Side-chain changes in an antibody Fv directed at a bacterial DUF86 protein

The surface that the binder covers on its target, a bacterial DUF86 domain-containing protein, is mostly helical. Alanines, isoleucines and a glycine offer nonpolar ground, with charged side chains and a short loop around them. The binder is an antibody Fv, and residues are numbered sequentially along each chain, not by an antibody convention. All structures and effects on binding described here are computed, not measured.

Target sequence: MDAMILNIERACQAAIDLAQHLVAENHLGAPQSSAELFILLKKVNILSEETTRAMIAMTGFRNVAIHEYRELEIDILRAIAEKEYQSLISFCREAGVKIVV

Starting binder: VH: EVQLVESGGGLIQPGGSLRLSCAASGLTVEDNIISWVRQAPGKGLEWVSVLVYRGLSDYAGSVKGRFTISRDNSKNTLYLQMNSLRAEDTAVYYCARSYALQFFDVWGQGTTVTVSS VL: DIQMTQSPSSLSASVGDRVTITCRASQSIDDDLNWYQQKPGKAPKLLIYAATVLDSGVPSRFSGSGSGTDFTLTISSLQPEDFATYYCQQSFDGFSPTFGPGTKVDIK

Predicted complex (target, then binder):
Amino acid sequence: MDAMILNIERACQAAIDLAQHLVAENHLGAPQSSAELFILLKKVNILSEETTRAMIAMTGFRNVAIHEYRELEIDILRAIAEKEYQSLISFCREAGVKIVV
Amino acid sequence: EVQLVESGGGLIQPGGSLRLSCAASGLTVEDNIISWVRQAPGKGLEWVSVLVYRGLSDYAGSVKGRFTISRDNSKNTLYLQMNSLRAEDTAVYYCARSYALQFFDVWGQGTTVTVSS
Amino acid sequence: DIQMTQSPSSLSASVGDRVTITCRASQSIDDDLNWYQQKPGKAPKLLIYAATVLDSGVPSRFSGSGSGTDFTLTISSLQPEDFATYYCQQSFDGFSPTFGPGTKVDIK
């Protein structure tokens, strides 16, 4: 598996874990999906609409990345991953987490 | 306001060629994933082609080898060059922004291509 | 390719009715399912993505449910502006997205 794709998968899972923590800490309910996690955080204004949308899309993109092996699609997946990691930065900023690069 | 506007449709004989344009405003075509999606008369929607970052592209099997997607960043415009047109290519052609290959959240109003003798 | 089917192909309903449309995928697509509304002569408009998430500005009378292979779009109280054709679309195979054949909702 391409290292960039694996890093996106791990970063997405870390964001989901942080979102789960925030939902529990703020007593926002028992979400049934990753998408619901981000929606609950939006409803209480922890996340903006744009960041919520981007994070939901990115978790779906993770699923596409896991399934695709063909050479052309790998290049496309890498290009998307490199562009979309900005959504993770926005999520961390809005959740109050500092990013050390 | 994000807007996509298609043009270049028309009536063409089988075997002919057309180039469709998709002019963007409120987003830059270089920084976005934009697809062509078509709809034959009275039928559903069919994905045709996508242009992603760095000029990478992909095509539906039904058009591969005949259609070429491209862009001109200075004009903020996406193109679909359609060659060797067939009657089954008759459709309204939409350009649509794809959000990380997950959904099409911005659509143009479409341009009509009719391929008939 | 992942084939998408929709049921019913058309329906007639009155303003205020609850309307339910189903979509089925030929294989599991997790929650990678979107819904679009299209009015005659107009482009499709995104309603719901990730099976359940309403796009910005979409009225709360629309809702989506399901995962895996079976999905439902529900309009809890049909309004005059909701008479349209509704399409589901899978994004599980991001390099070969496919749409359902559509469900036309007509005024009774």

Design 1. Three heavy-chain changes are made together: R54K and L56A in CDR-H2, and F103L in CDR-H3. R54 rests on target A79 and forms a salt bridge with E82, L56 covers target D75 and I76, and F103 lies against target R53 and A57. Predicted affinity is lower than for the running best, still the starting binder. K54 keeps the salt bridge but leaves A79, A56 reaches only I76, and L103 merely grazes A57. Each side chain is smaller, so thinner packing is a likely cause, though no single change can be blamed.

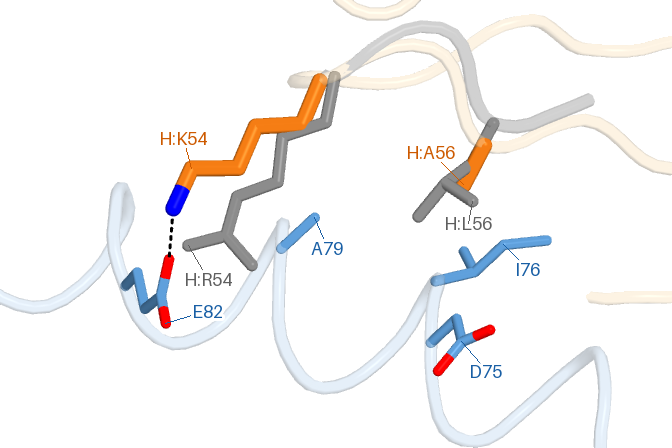
Heavy-chain L56A and R54K near target D75, I76, A79 and E82, with old side chains in gray, new ones in orange and target residues in blue. The close-ups each come from a single predicted structure, whose polar contacts are dashed; some don't hold up in repeat predictions, and the text doesn't count them.

Design 2. Heavy-chain Y99N is combined with light-chain Y49R and D93I. Y99, in CDR-H3, sits on target A54 and A57; Y49, in the framework, leans on target I56; D93, in CDR-L3, has no steady partner. Relative to the running best, this variant is predicted to reduce binding sharply. The binder no longer settles into a reliable position, so new contacts cannot be read. Replacing two rings on nonpolar surface with polar or charged groups may contribute, but the cause remains open.

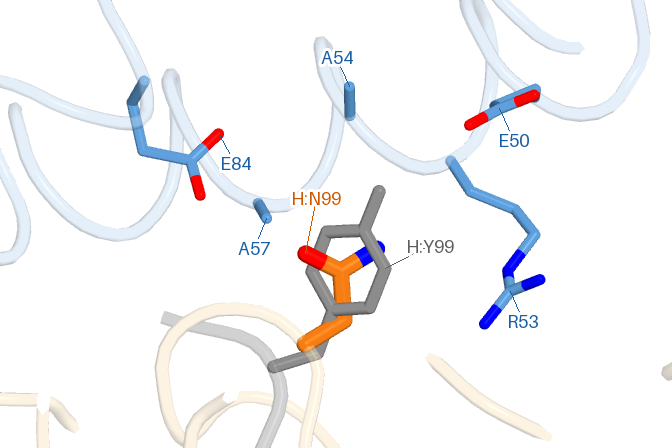
Heavy-chain Y99N, shown with target E50, R53, A54, A57 and E84.

Design 3. The same two tyrosines change through heavy-chain Y99Q and light-chain Y49Q, alongside heavy-chain L101W, where the CDR-H3 leucine touches target I80. The computed effect is inconsequential, and the starting binder stays. Q99 hardly reaches the target alanines, but Q49 holds target I56 and W101 spans target I76 and I80. The larger ring may offset lost packing; at least in this combination, neither tyrosine is indispensable.

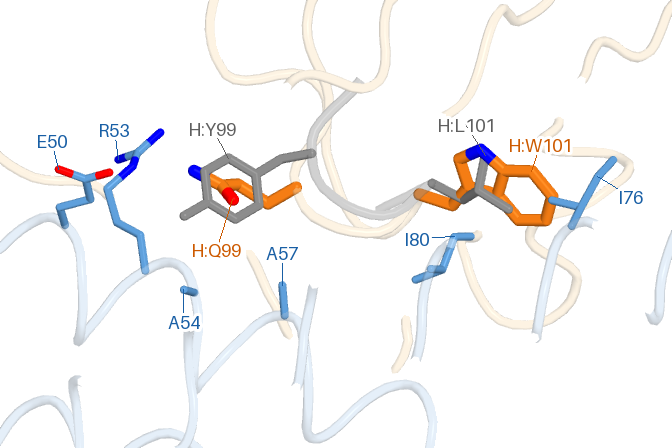
Heavy-chain Y99Q and L101W with target R53, A54, A57, I76 and I80.

Design 4. Light-chain F95L alters a CDR-L3 phenylalanine lying among target V64, E73, I76 and L77. Introducing it raises predicted affinity, and this design becomes the running best. L95 keeps E73 and L77, gives up V64 and I76, and meets target Y69, while heavy-chain D58 gains a salt bridge to target R70. A smaller, flexible hydrophobe may seat the loop more comfortably, although the contacts alone do not explain the gain.

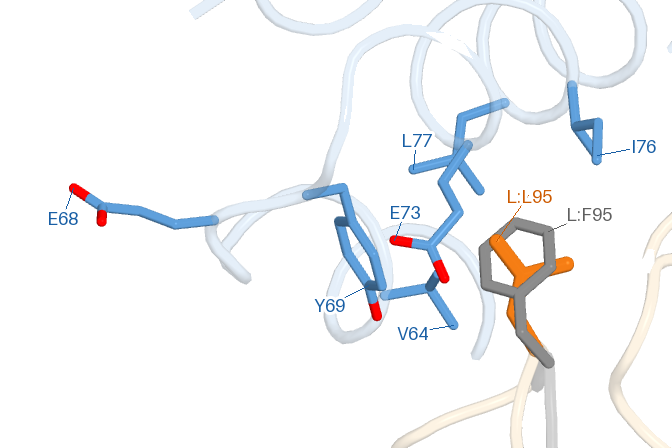
Light-chain F95L among target V64, Y69, E73, I76 and L77.

Design 5. Light-chain F92Y adds a hydroxyl to a CDR-L3 ring that now touches target N63 and H67. If it is introduced, the expected result is essentially no change in binding, so the running best stands. Y92 stays on H67 but leaves N63, which also loses its hydrogen bonds to light-chain D30 and D32. Those bonds appear to contribute little.

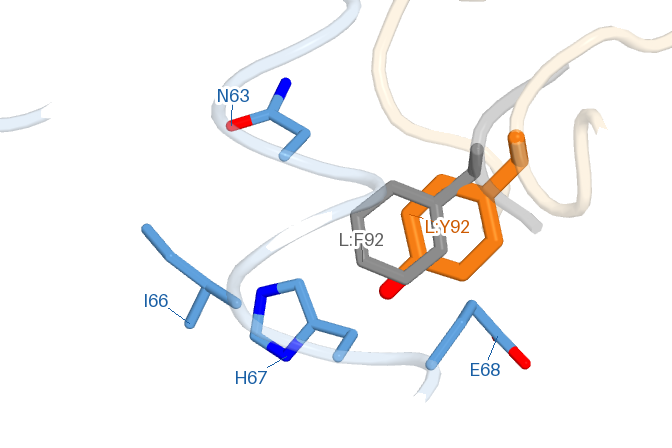
Light-chain F92Y beside target N63, I66, H67 and E68.

Design 6. Heavy-chain Y53D replaces a CDR-H2 ring spread across target A79, I80 and K83. Modelled affinity is lower than that of the running best. D53 only brushes A79, and the neighbouring salt bridge from heavy-chain R54 to target E82 disappears. The carboxylate does not pair with K83, and a short, charged group is probably a poor cover for this largely nonpolar patch.

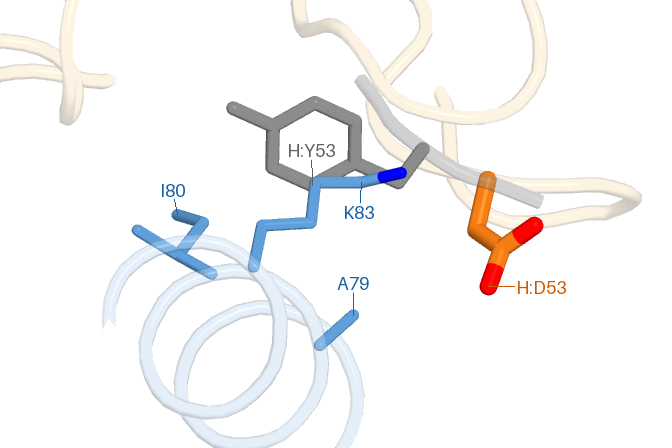
Heavy-chain Y53D facing target A79, I80 and K83.

Design 7. Light-chain D93H changes an aspartate that, in the running best, forms a hydrogen bond with target Y69. The variant is predicted to do essentially nothing to binding and is set aside. H93 rests against target E68 instead, suggesting that one modest contact with the target loop can substitute for another.

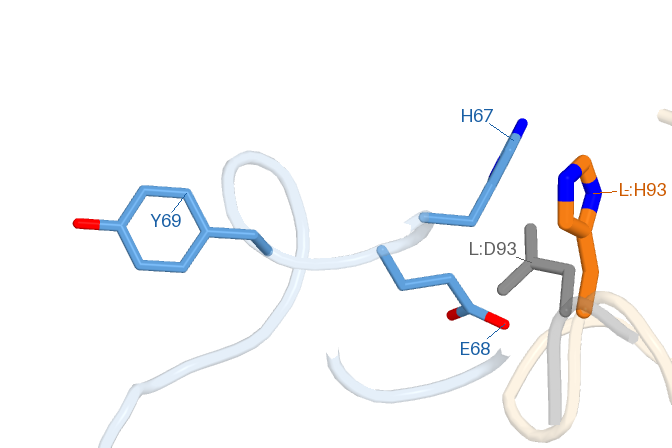
Light-chain D93H near target H67, E68 and Y69.

Design 8. Light-chain D32L removes a CDR-L1 carboxylate that is hydrogen-bonded to target N63. The computed verdict is neutral, leaving the running best in place. L32 lies against target G60 and N63, and this nonpolar contact plausibly makes up for whatever the hydrogen bond supplied.

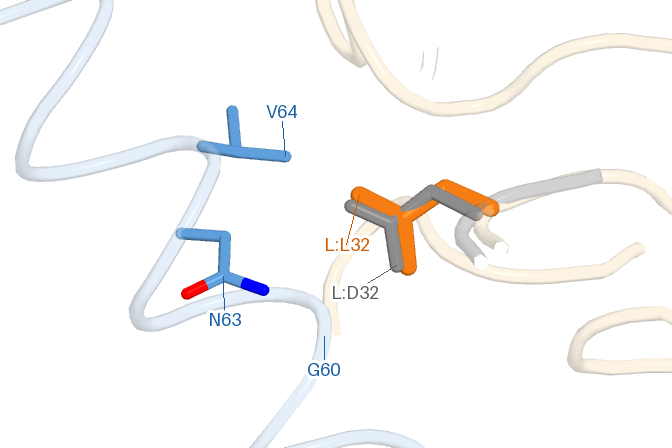
Light-chain D32L with target G60, N63 and V64.

Design 9. Heavy-chain I33H acts on a CDR-H1 isoleucine in contact with target I80. Introducing it keeps predicted affinity about level, and it is not retained. H33 remains on I80 and adds a hydrogen bond to target E84, but heavy-chain V52 and L56 lose contact with target I76 and D75, respectively. Gain and loss may cancel.

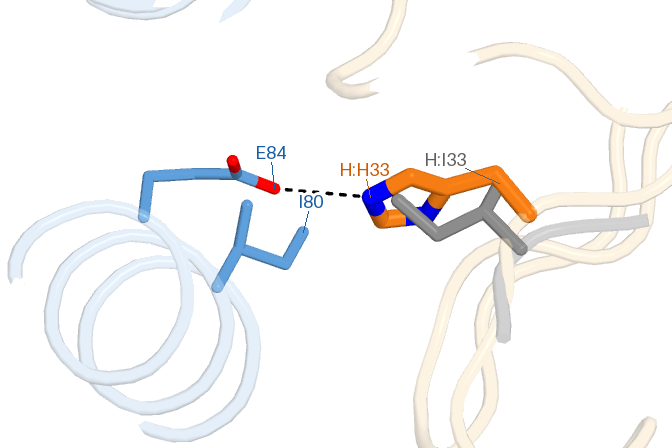
Heavy-chain I33H next to target I80 and E84.

Design 10. Heavy-chain L101P places proline in CDR-H3, where leucine touches target I80. With this change, binding is expected to be impaired relative to the running best. The binder shifts, P101 meets target A57, G60 and F61, and heavy-chain I33 also comes away from I80. Proline probably reshapes the loop, and its new contacts seem unable to repay the uncovering of I80.

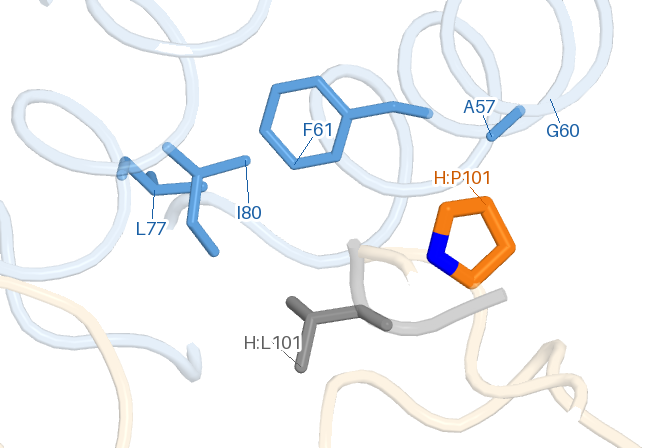
Heavy-chain L101P among target A57, G60, F61, L77 and I80.

Design 11. Heavy-chain I33R returns to the CDR-H1 isoleucine on target I80. Predicted affinity falls below that of the running best. R33 forms a salt bridge with target E84 but leaves I80. Since histidine reaches E84 while keeping I80 and is tolerated, the nonpolar contact appears to matter more than the charge pair.

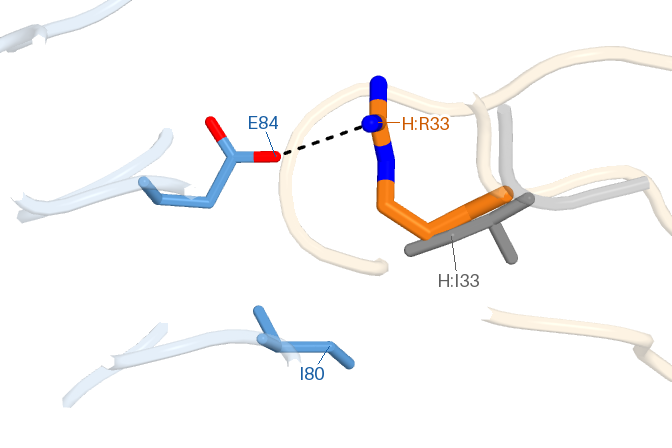
Heavy-chain I33R with target I80 and E84.

Design 12. Heavy-chain Y53G, Y99W and L101E are made together. Y53 covers target A79, I80 and K83, Y99 lies by target A54 and A57, and L101 touches target I80. The variant is predicted to reduce binding relative to the running best. W99 extends over target E50, R53 and A54, but G53 and E101 scarcely reach A79 and I80, respectively. The effects cannot be separated, though lost cover on I80 would agree with designs 6, 10 and 11.

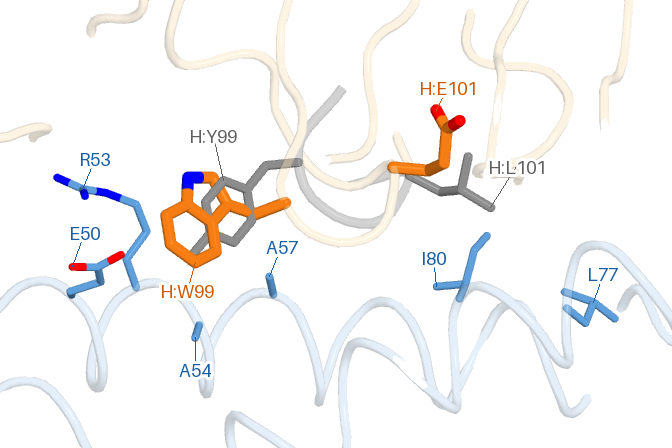
Heavy-chain Y99W and L101E with target E50, R53, A54, A57 and I80.

Design 13. Heavy-chain D105N neutralises a CDR-H3 aspartate that lies against target R53 and forms a salt bridge with it. The change is computed to be inconsequential and is not kept. N105 has only a glancing contact with R53, but heavy-chain R97 also ceases to crowd that like charge. Relief of this repulsion may balance the lost bridge.

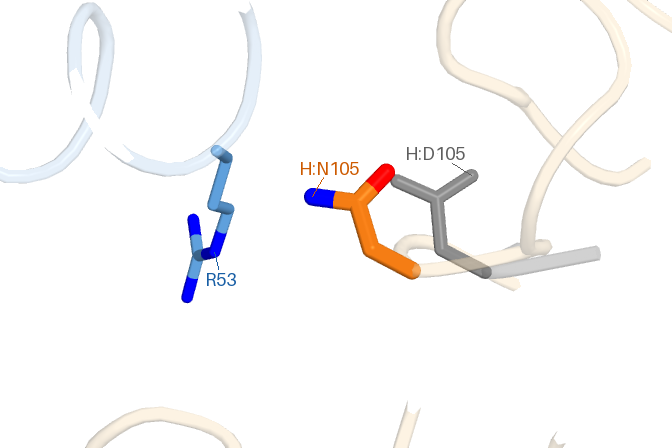
Heavy-chain D105N beside target R53.

Design 14. Heavy-chain F103W enlarges a CDR-H3 ring that, in the running best, touches only target R53. Introducing it raises predicted affinity, and it joins light-chain F95L in the new running best. W103 covers target R53, I56 and A57, and heavy-chain R97 no longer sits close to R53. The broad indole probably fills this stretch of helix better, consistent with the poor contact of leucine here in design 1.

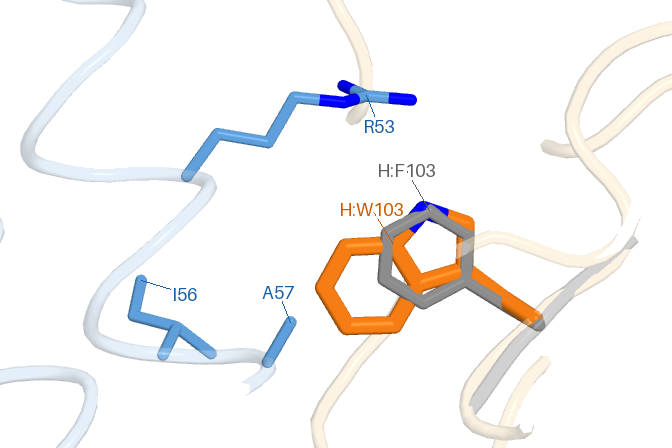
Heavy-chain F103W against target R53, I56 and A57.

Design 15. Light-chain F92Y, D93S and S96N all fall in CDR-L3. F92 touches target N63 and H67, D93 now only skims target H67 and Y69, and S96 has no steady target contact. If they are introduced together, the predicted verdict is improvement over the running best, and all three are kept. Y92 retains both contacts and adds a hydrogen bond to H67, S93 forms one with target E68, and N96 still has no steady partner. The new bonds may explain the gain, but F92Y alone is neutral in design 5, so credit belongs to the combination.

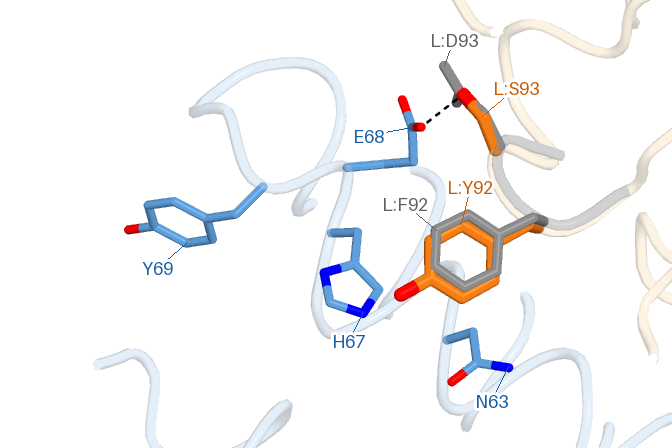
Light-chain F92Y and D93S with target N63, H67, E68 and Y69.

Design 15 is the best overall, carrying heavy-chain F103W and light-chain F92Y, D93S, F95L and S96N. It is predicted to bind far better than the starting binder, with moderate confidence in the modelled interface.

Final binder: VH: EVQLVESGGGLIQPGGSLRLSCAASGLTVEDNIISWVRQAPGKGLEWVSVLVYRGLSDYAGSVKGRFTISRDNSKNTLYLQMNSLRAEDTAVYYCARSYALQWFDVWGQGTTVTVSS VL: DIQMTQSPSSLSASVGDRVTITCRASQSIDDDLNWYQQKPGKAPKLLIYAATVLDSGVPSRFSGSGSGTDFTLTISSLQPEDFATYYCQQSYSGLNPTFGPGTKVDIK

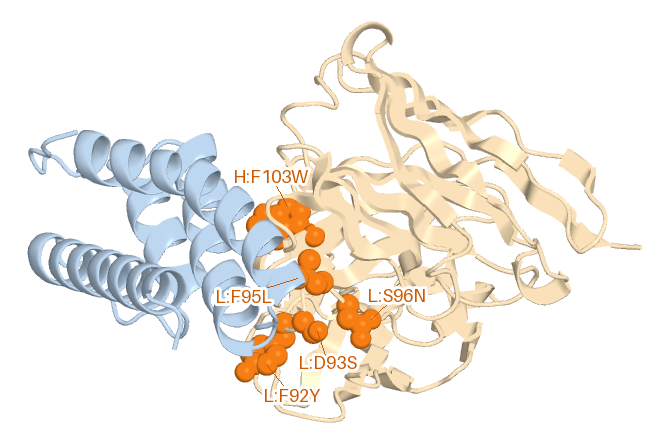
The whole final complex, with the target in pale blue, the binder in pale orange and side chains that differ from the start as orange spheres.

The predictions favor a binder that covers two helical patches with nonpolar or aromatic side chains. Around target I80, that means a ring at heavy-chain position 53, a hydrophobe such as leucine at 101, and a residue at 33 that keeps its packing. Over target R53, I56 and A57, it means a large ring, preferably tryptophan, at heavy-chain position 103. Leucine is favored over phenylalanine at light-chain position 95, against target E73 and L77, and light-chain Y92 and S93 supply hydrogen bonds to target H67 and E68 as part of a set with N96. Light-chain position 32 and heavy-chain position 105 appear more forgiving. The predictions argue against trading packing on I80 for a charge, placing proline at heavy-chain position 101, or shrinking several contact residues at once.